# A nanobody against an Anaerotignum site-specific integrase

A tryptophan on a helix, just ahead of a surface loop, was the most distinctive residue of the site on this target, a site-specific integrase from Anaerotignum sp. (possibly a single domain of it). All structures and changes in binding described here were computed, not measured.

Target: MKEIRLTAESINTFLQKKTEDGNKPETITEYRRILLALRKWMLPDTALQKETLQQWKIYMQSEGILAVRTINRRLTAVNQFLDFAGERNWQVSCIRLEEKQF

Starting nanobody: QVQLQESGGGLVQAGGSLRLSCAASGYLSDLAIVGWYRQAPGKEREFVAAILSRGSTNYADSVKGRFTISRDNAKNTVYLQMNSLKPEDTAVYYCAAKGLRGGSSTYWGQGTQVTVSS

Folding the sequences together gives this model.
């Protein structure tokens, strides 16, 4: 089974591809910050797995610091990395915006 | 605060088996991931295996097929079953964990010695 790791090399290769695709420098900088934040949260040298990403979503929600839109932006960036890495089945859904009910 | 306590280390001949245990002072369900690391004298600490709360596992290449990580929520314990041990597996083995919620500190145990004689 293919293992995906957030190394300096894998992150830089992804960001080079995004640059070649025409993304703005500020977008590239944001992708890097997001992927490094995920890596910092993980135990050292562990592989990315589908459960890892579901857990990071839970962690960010429980921390209560980031707005939902910011969490969703981070999840979208990670999903772009997963698409690049060939694991679209691991992509994590964004948090639904709360609806008022009667 | 979560405390982790390893046990099960010892002296074993090459080809033998040991099972390490990592008991948590808090609930395992509050931990996103539990992992094992090892450090031999004069070497850097290296990743061995990890298990996520829903049971997904991840192994270092050097131990795949020989080691199995598992969890028992009822006993609040994570296990590392080590089979086909080699002298190069000799190290202090550490349990590590990350909380699922808030704080995000990495918790480390004090370690248990595993010695594999040739």
């Amino acid at each position: 089974m293919k293992e995906i790791r957030l190394t300096a090399e894998s992150i830089n290769t992804f960001l080079q591809k995004k640059t070649e695709d025409g993304n703005k420098p500020e977008t590239i900088t944001e992708y890097r910050r997001i992927l490094l934040a995920l890596r910092k949260w993980m135990l050292p040298d562990t592989a990315l797995q589908k459960e890892t990403l579901q857990q990071w979503k839970i962690y960010m929600q429980s921390e209560g610091i980031l707005a939902v839109r910011t969490i969703n932006r981070r999840l979208t960036a990670v999903n772009q990395f997963l698409d690049f890495a060939g694991e679209r089945n691991w992509q994590v859904s964004c948090i639904r915006l709360e609806e008022k009910q009667f | 605060q979560v405390q982790l306590q390893e046990s099960g280390g010892g002296l074993v001949q090459a080809g033998g088996s040991l099972r390490l245990s990592c008991a948590a002072s808090g609930y395992l369900s509050d931990l996103a991931i539990v992992g094992w690391y090892r450090q031999a004298p004069g070497k850097e600490r290296e990743f061995v295996a990890a298990i996520l709360s829903r049971g997904s596992t991840n192994y270092a290449d050097s131990v795949k097929g020989r080691f199995t990580i598992s969890r028992d929520n009822a006993k609040n314990t994570v296990y590392l079953q080590m089979n086909s041990l080699k002298p190069e597996d000799t190290a202090v083995y550490y349990c590590a964990a990350k909380g699922l919620r808030g704080g995000s500190s990495t918790y480390w145990g004090q370690g248990t010695q595993v010695t594999v004689s040739s």

Numbering ran sequentially along each chain, without an antibody scheme. Substitutions were always in the binder, and each mutant was built on and compared with the current lead, initially the starting nanobody.

## CDR1 and CDR2 beside the target helices

Basically, p.Gly35Arg + p.Leu52Met pushed predicted binding far downward. Binder Gly35 had grazed target Leu43, while binder Leu52 had rested against target Glu51, Thr52 and Gln55. The mutant could not be placed reliably, though crowding at position 35 was one plausible cause.

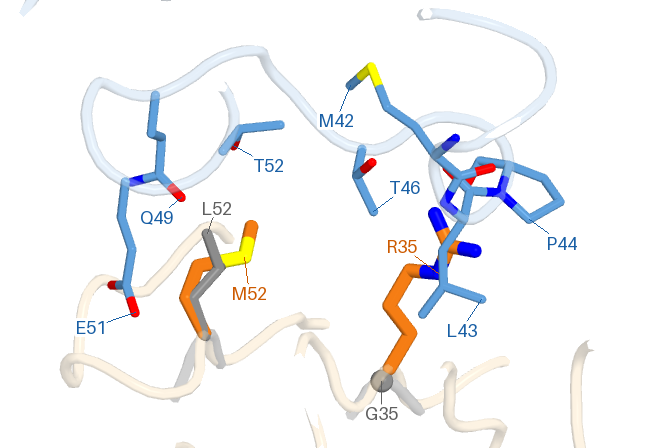
p.Gly35Arg + p.Leu52Met laid onto the earlier pose near target Leu43, Glu51 and Thr52, with old side chains gray, new ones orange and target residues blue. Each close-up shows one of several predicted models, with close polar atoms joined by dashes; a bond that most other predictions lack is treated as absent in the text.

With p.Ala32Met + p.Ser53Val + p.Ser104Leu, predicted binding persisted essentially unchanged. Met32 still touched target Trp41 but lost the backbone hydrogen bond to target Gln55, and Val53 gave up serine's side-chain bonds to target Glu51 and Gln55. New contact from Leu104 to target Lys40 and Trp41 may have compensated. The lead stayed.

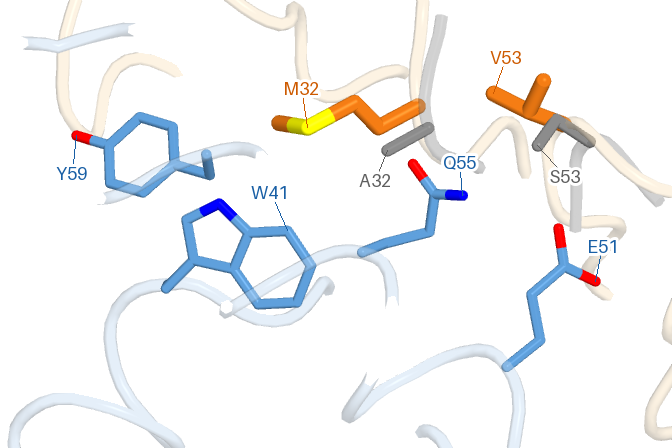
p.Ala32Met + p.Ser53Val with target Trp41, Glu51 and Gln55.

The consequence of p.Gly35Leu + p.Leu52Lys + p.Ser56Ile was much worse predicted binding. Isoleucine removed the hydroxyl with which binder Ser56 had bonded to target Glu51, and positions 35 and 52 were again altered together. Without a trustworthy pose, their effects could not be separated.

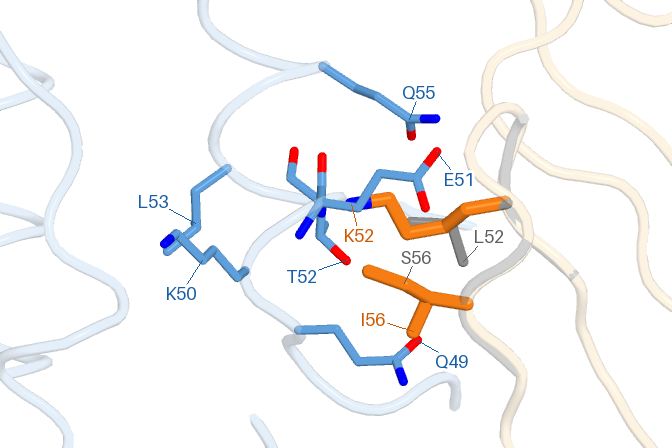
p.Leu52Lys + p.Ser56Ile laid onto the earlier pose near target Glu51, Thr52 and Gln55.

## CDR2 along the target loop and N-terminus

Introduced into this binder, p.Arg54Gly + p.Asn58Asp + p.Gly102Arg was a predicted improvement and became the current lead. Asp58 kept asparagine's hydrogen bond to the backbone of target Ala47 and formed a salt bridge with target Arg5, although it now faced the like charge of target Glu3. Gly54 retained the backbone bond to target Glu51, while Arg102 added a backbone bond to target Ser62 and touched Glu63. The salt bridge was an attractive explanation, but was not isolated.

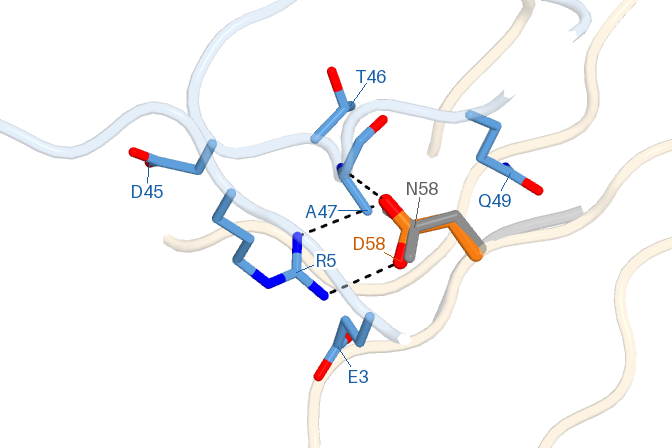
p.Asn58Asp with target Glu3, Arg5 and Ala47.

For the p.Ser56Ile + p.Asp58Leu + p.Leu100Arg mutant, the interface was predicted to bind far worse. No dependable complex emerged. Chemically, it removed the groups that had paired with target Glu51 and Arg5, and put a charge where binder Leu100 had lain against target Gln55 and Ile58.

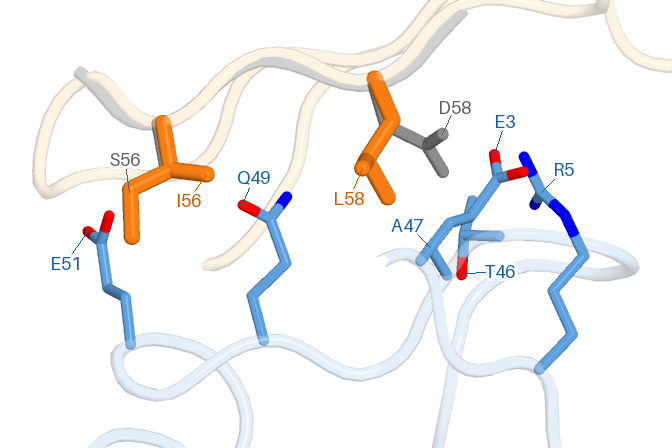
p.Ser56Ile + p.Asp58Leu laid onto the earlier pose near target Arg5, Ala47 and Glu51.

p.Ser56Leu + p.Tyr59Arg + p.Arg102Leu drove predicted binding steeply downward. Leu56 exchanged hydrogen bonds with target Glu51 for contact with Gln49 and Lys50, and binder Leu52 slipped off target Thr52 and Gln55. Binder position 59 lost its backbone bond to target Arg5, and Leu102 made no lasting contact.

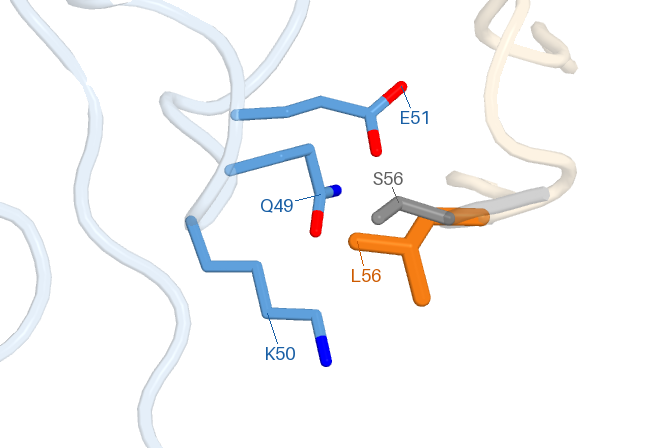
p.Ser56Leu with target Gln49, Lys50 and Glu51.

Relative to the current lead, predicted binding deteriorated with p.Ser56Met + p.Asp58Gln + p.Ser104Tyr. Met56 leaned on target Gln49, Lys50 and Glu51, Gln58 bonded to target Gln49, and Tyr104 reached target Lys40. These additions apparently did not repay the lost salt bridge to target Arg5 and the lost bonds from binder positions 53 and 56 to target Glu51.

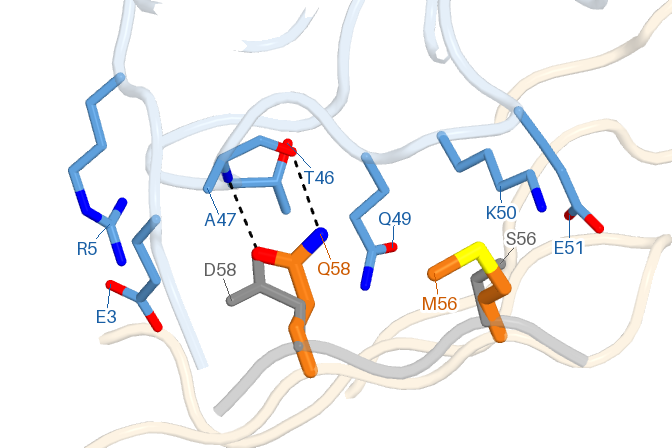
p.Ser56Met + p.Asp58Gln with target Arg5, Gln49, Lys50 and Glu51.

## Around target Trp41, Glu51 and Tyr59

When p.Ala32Arg + p.Thr106Val was examined, predicted binding held about level. Arg32 added a hydrogen bond to the backbone of target Trp41, and Val106 settled against target Leu43. Meanwhile binder Ser53 let go of target Glu51, perhaps cancelling those gains. Neither substitution was kept.

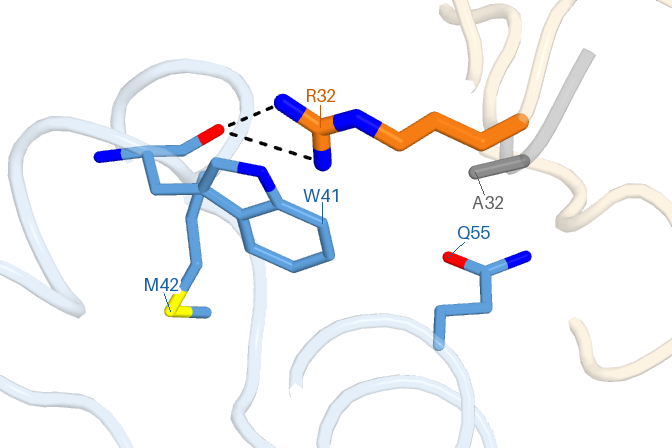
p.Ala32Arg with target Trp41 and Gln55.

p.Ser56Asn + p.Arg102His was a neutral change for predicted binding and was not carried forward. Asn56 preserved a side-chain bond to target Glu51, whereas His102 lost arginine's contacts and only brushed target Tyr59 and Ser62. This suggested that binder Arg102 was not essential.

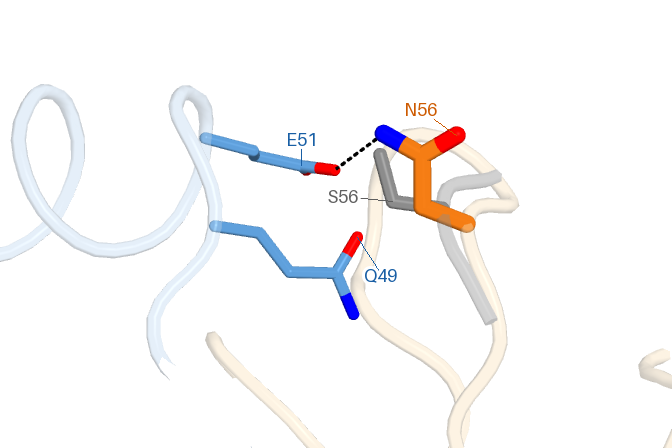
p.Ser56Asn with target Gln49 and Glu51.

The p.Gly55Thr + p.Leu100Ser + p.Arg101Glu mutant was predicted to bind worse. Thr55, like glycine, hardly met target Glu51. Ser100 abandoned target Gln55 and Ile58, and Glu101 traded contact with target Ser62 for a backbone bond to target Tyr59. Binder Ala32 also lost target Gln55, so a looser hold on this helix was a likely cost.

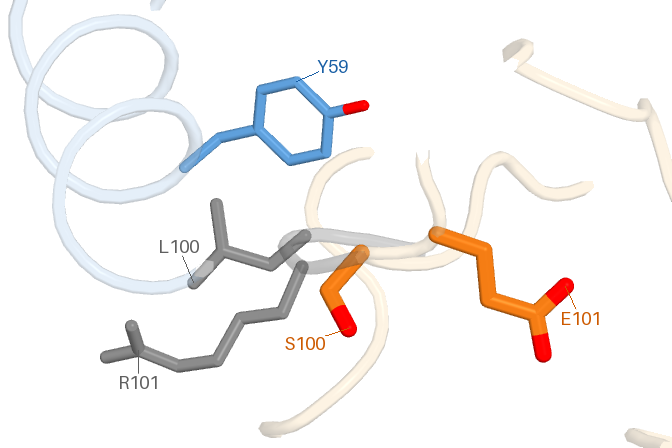
p.Leu100Ser + p.Arg101Glu near target Tyr59, with the old binder laid onto the new pose.

Basically, p.Ser56Gly + p.Gly103Ser + p.Ser104Gly pushed predicted binding upward, and this mutant became the current lead. Gly56 gave up serine's bonds to target Glu51, binder Leu52 shifted from target Thr52 toward Gln49, and Ser103 and Gly104 merely skimmed target Tyr59. The contacts did not explain the gain, though glycine may have eased the CDR2 turn.

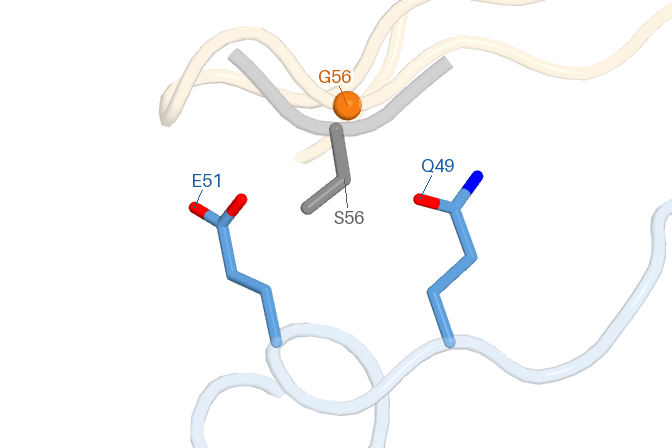
p.Ser56Gly with target Gln49 and Glu51.

With p.Ser53Leu + p.Gly99Lys, predicted binding improved, and both substitutions entered the current lead. Leu53 replaced hydrogen bonds to target Glu51 and Gln55 with glancing contact. Lys99 had no steady partner, where glycine had grazed target Trp41. No new contact accounted for the improvement.

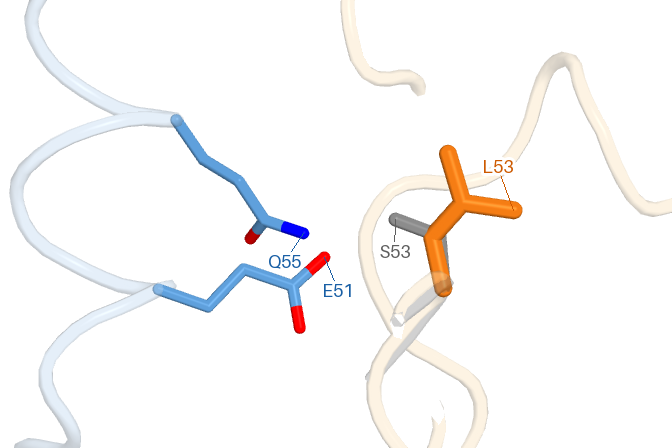
p.Ser53Leu with target Glu51 and Gln55.

## CDR3 and its neighbours across the site

The consequence of p.Ala32Val + p.Gly54Asp + p.Lys98Arg was a large fall in predicted binding, with no reliable pose. Binder Ala32 had bonded to target Gln55, and binder Lys98 had lain across target Trp41 and Leu43 while bonding to the Trp41 backbone. Arginine may have fitted there poorly, and Asp54 may have been repelled by target Glu51.

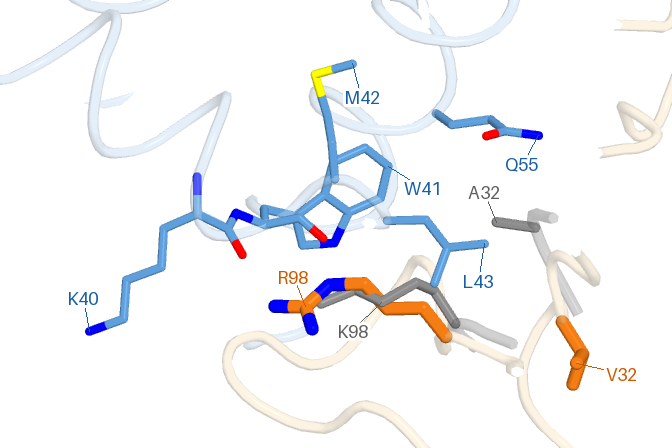
p.Ala32Val + p.Lys98Arg laid onto the earlier pose near target Trp41, Leu43 and Gln55.

p.Gly35Pro + p.Leu53Asp + p.Leu100Thr was a severe setback for predicted binding, and its placement was uncertain. Proline could have distorted the strand facing target Leu43, aspartate brought negative charge toward target Glu51, and threonine shortened the side chain that had covered target Ile58.

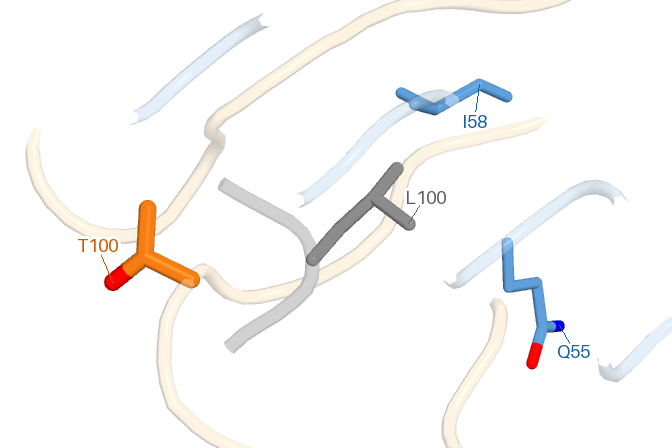
p.Leu100Thr with target Gln55 and Ile58.

For the p.Leu100Phe + p.Arg101Lys mutant, the modelled interface bound worse. Phe100 still met target Gln55 and Ile58, while Lys101 kept target Ser62 but lost arginine's contact with Ile58. Either that loss or the ring's different shape could have been responsible.

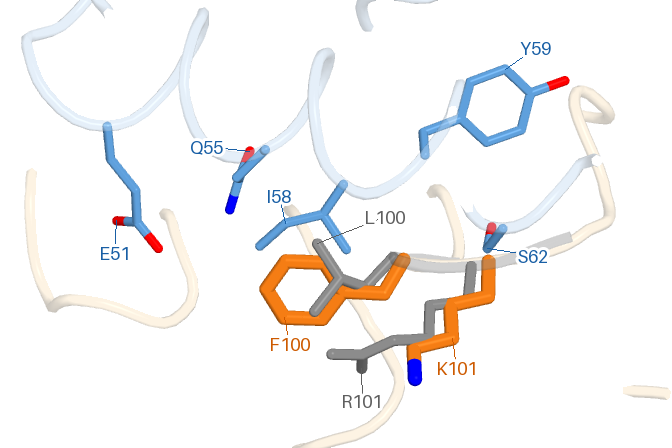
p.Leu100Phe + p.Arg101Lys with target Gln55, Ile58 and Ser62.

p.Leu52Phe + p.Leu53Ser + p.Asp58Asn sent predicted binding sharply downward. Ser53 regained a bond to target Gln55, but Phe52 lost target Glu51, and Asn58 lacked both the salt bridge to target Arg5 and the bond to target Ala47. Binder Thr57 also released target Gln49, suggesting that CDR2 had loosened along the loop.

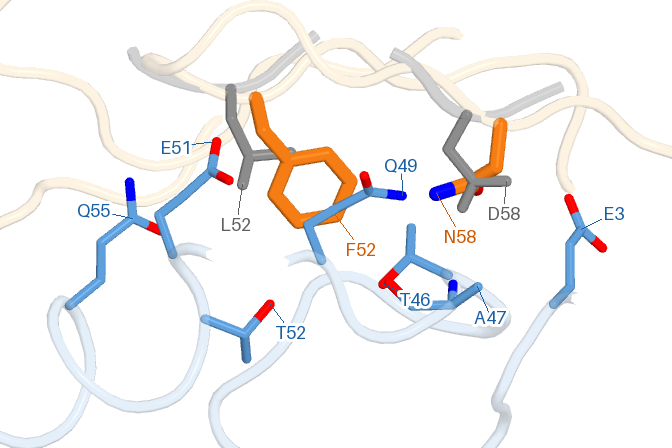
p.Leu52Phe + p.Asp58Asn with target Ala47, Gln49 and Glu51.

Against the current lead, predicted binding deteriorated greatly with p.Asp58Leu + p.Lys98Phe + p.Arg102Lys. Binder position 102 had bonded to target Ser62 through its backbone, which lysine could in principle preserve. Removing the side chains that had engaged target Arg5 and Trp41 seemed the likelier cause, though no credible pose was available to show it.

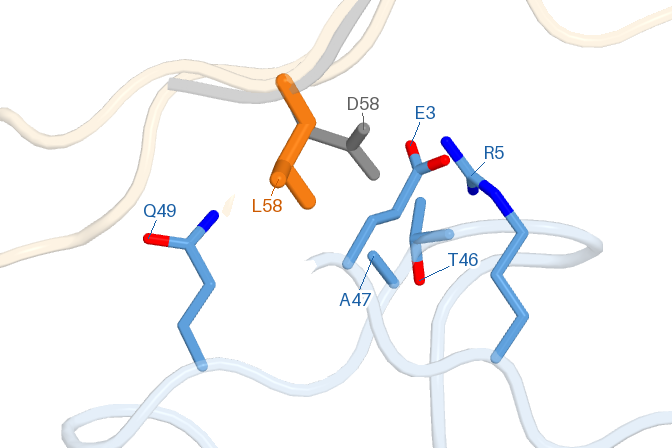
p.Asp58Leu laid onto the earlier pose near target Glu3, Arg5 and Ala47.

## The whole interface

The best design carried p.Ser53Leu + p.Arg54Gly + p.Ser56Gly + p.Asn58Asp + p.Gly99Lys + p.Gly102Arg + p.Gly103Ser + p.Ser104Gly. It was predicted to bind far better than the starting nanobody, with a confidently modelled interface.

Final nanobody: QVQLQESGGGLVQAGGSLRLSCAASGYLSDLAIVGWYRQAPGKEREFVAAILLGGGTDYADSVKGRFTISRDNAKNTVYLQMNSLKPEDTAVYYCAAKKLRRSGSTYWGQGTQVTVSS

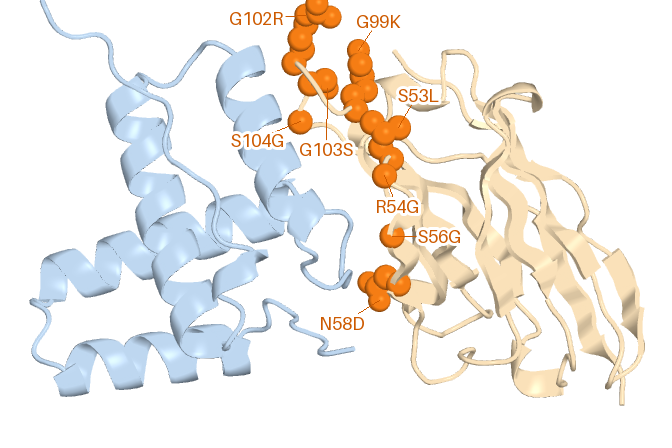
The final complex, with the target pale blue, the binder pale orange and side chains differing from the start as orange spheres.

Every mutant combined substitutions, so preferences at single positions remained inferences. The predictions favored binder Asp58 beside target Arg5 and Ala47, Lys98 across target Trp41 and Leu43, and Leu52 against target Gln49 and Glu51. On the helix bearing target Ile58, they favored binder Leu100 and Arg101. Binder Ile33, Tyr37 and Phe47, never varied, covered the target loop from Leu43 to Thr46 with hydrophobic and aromatic side chains, while the backbones of binder Ala32, Gly54, Thr57 and Arg102 supplied hydrogen bonds.

The predictions also favored glycine at binder positions 35, 54 and 56. They tolerated Asn56, and methionine or arginine at 32. They argued against any tested replacement of binder Gly35, Leu52, Asp58, Lys98 or Leu100, against large hydrophobic side chains at binder position 56, and against aspartate at binder positions 53 or 54, next to target Glu51.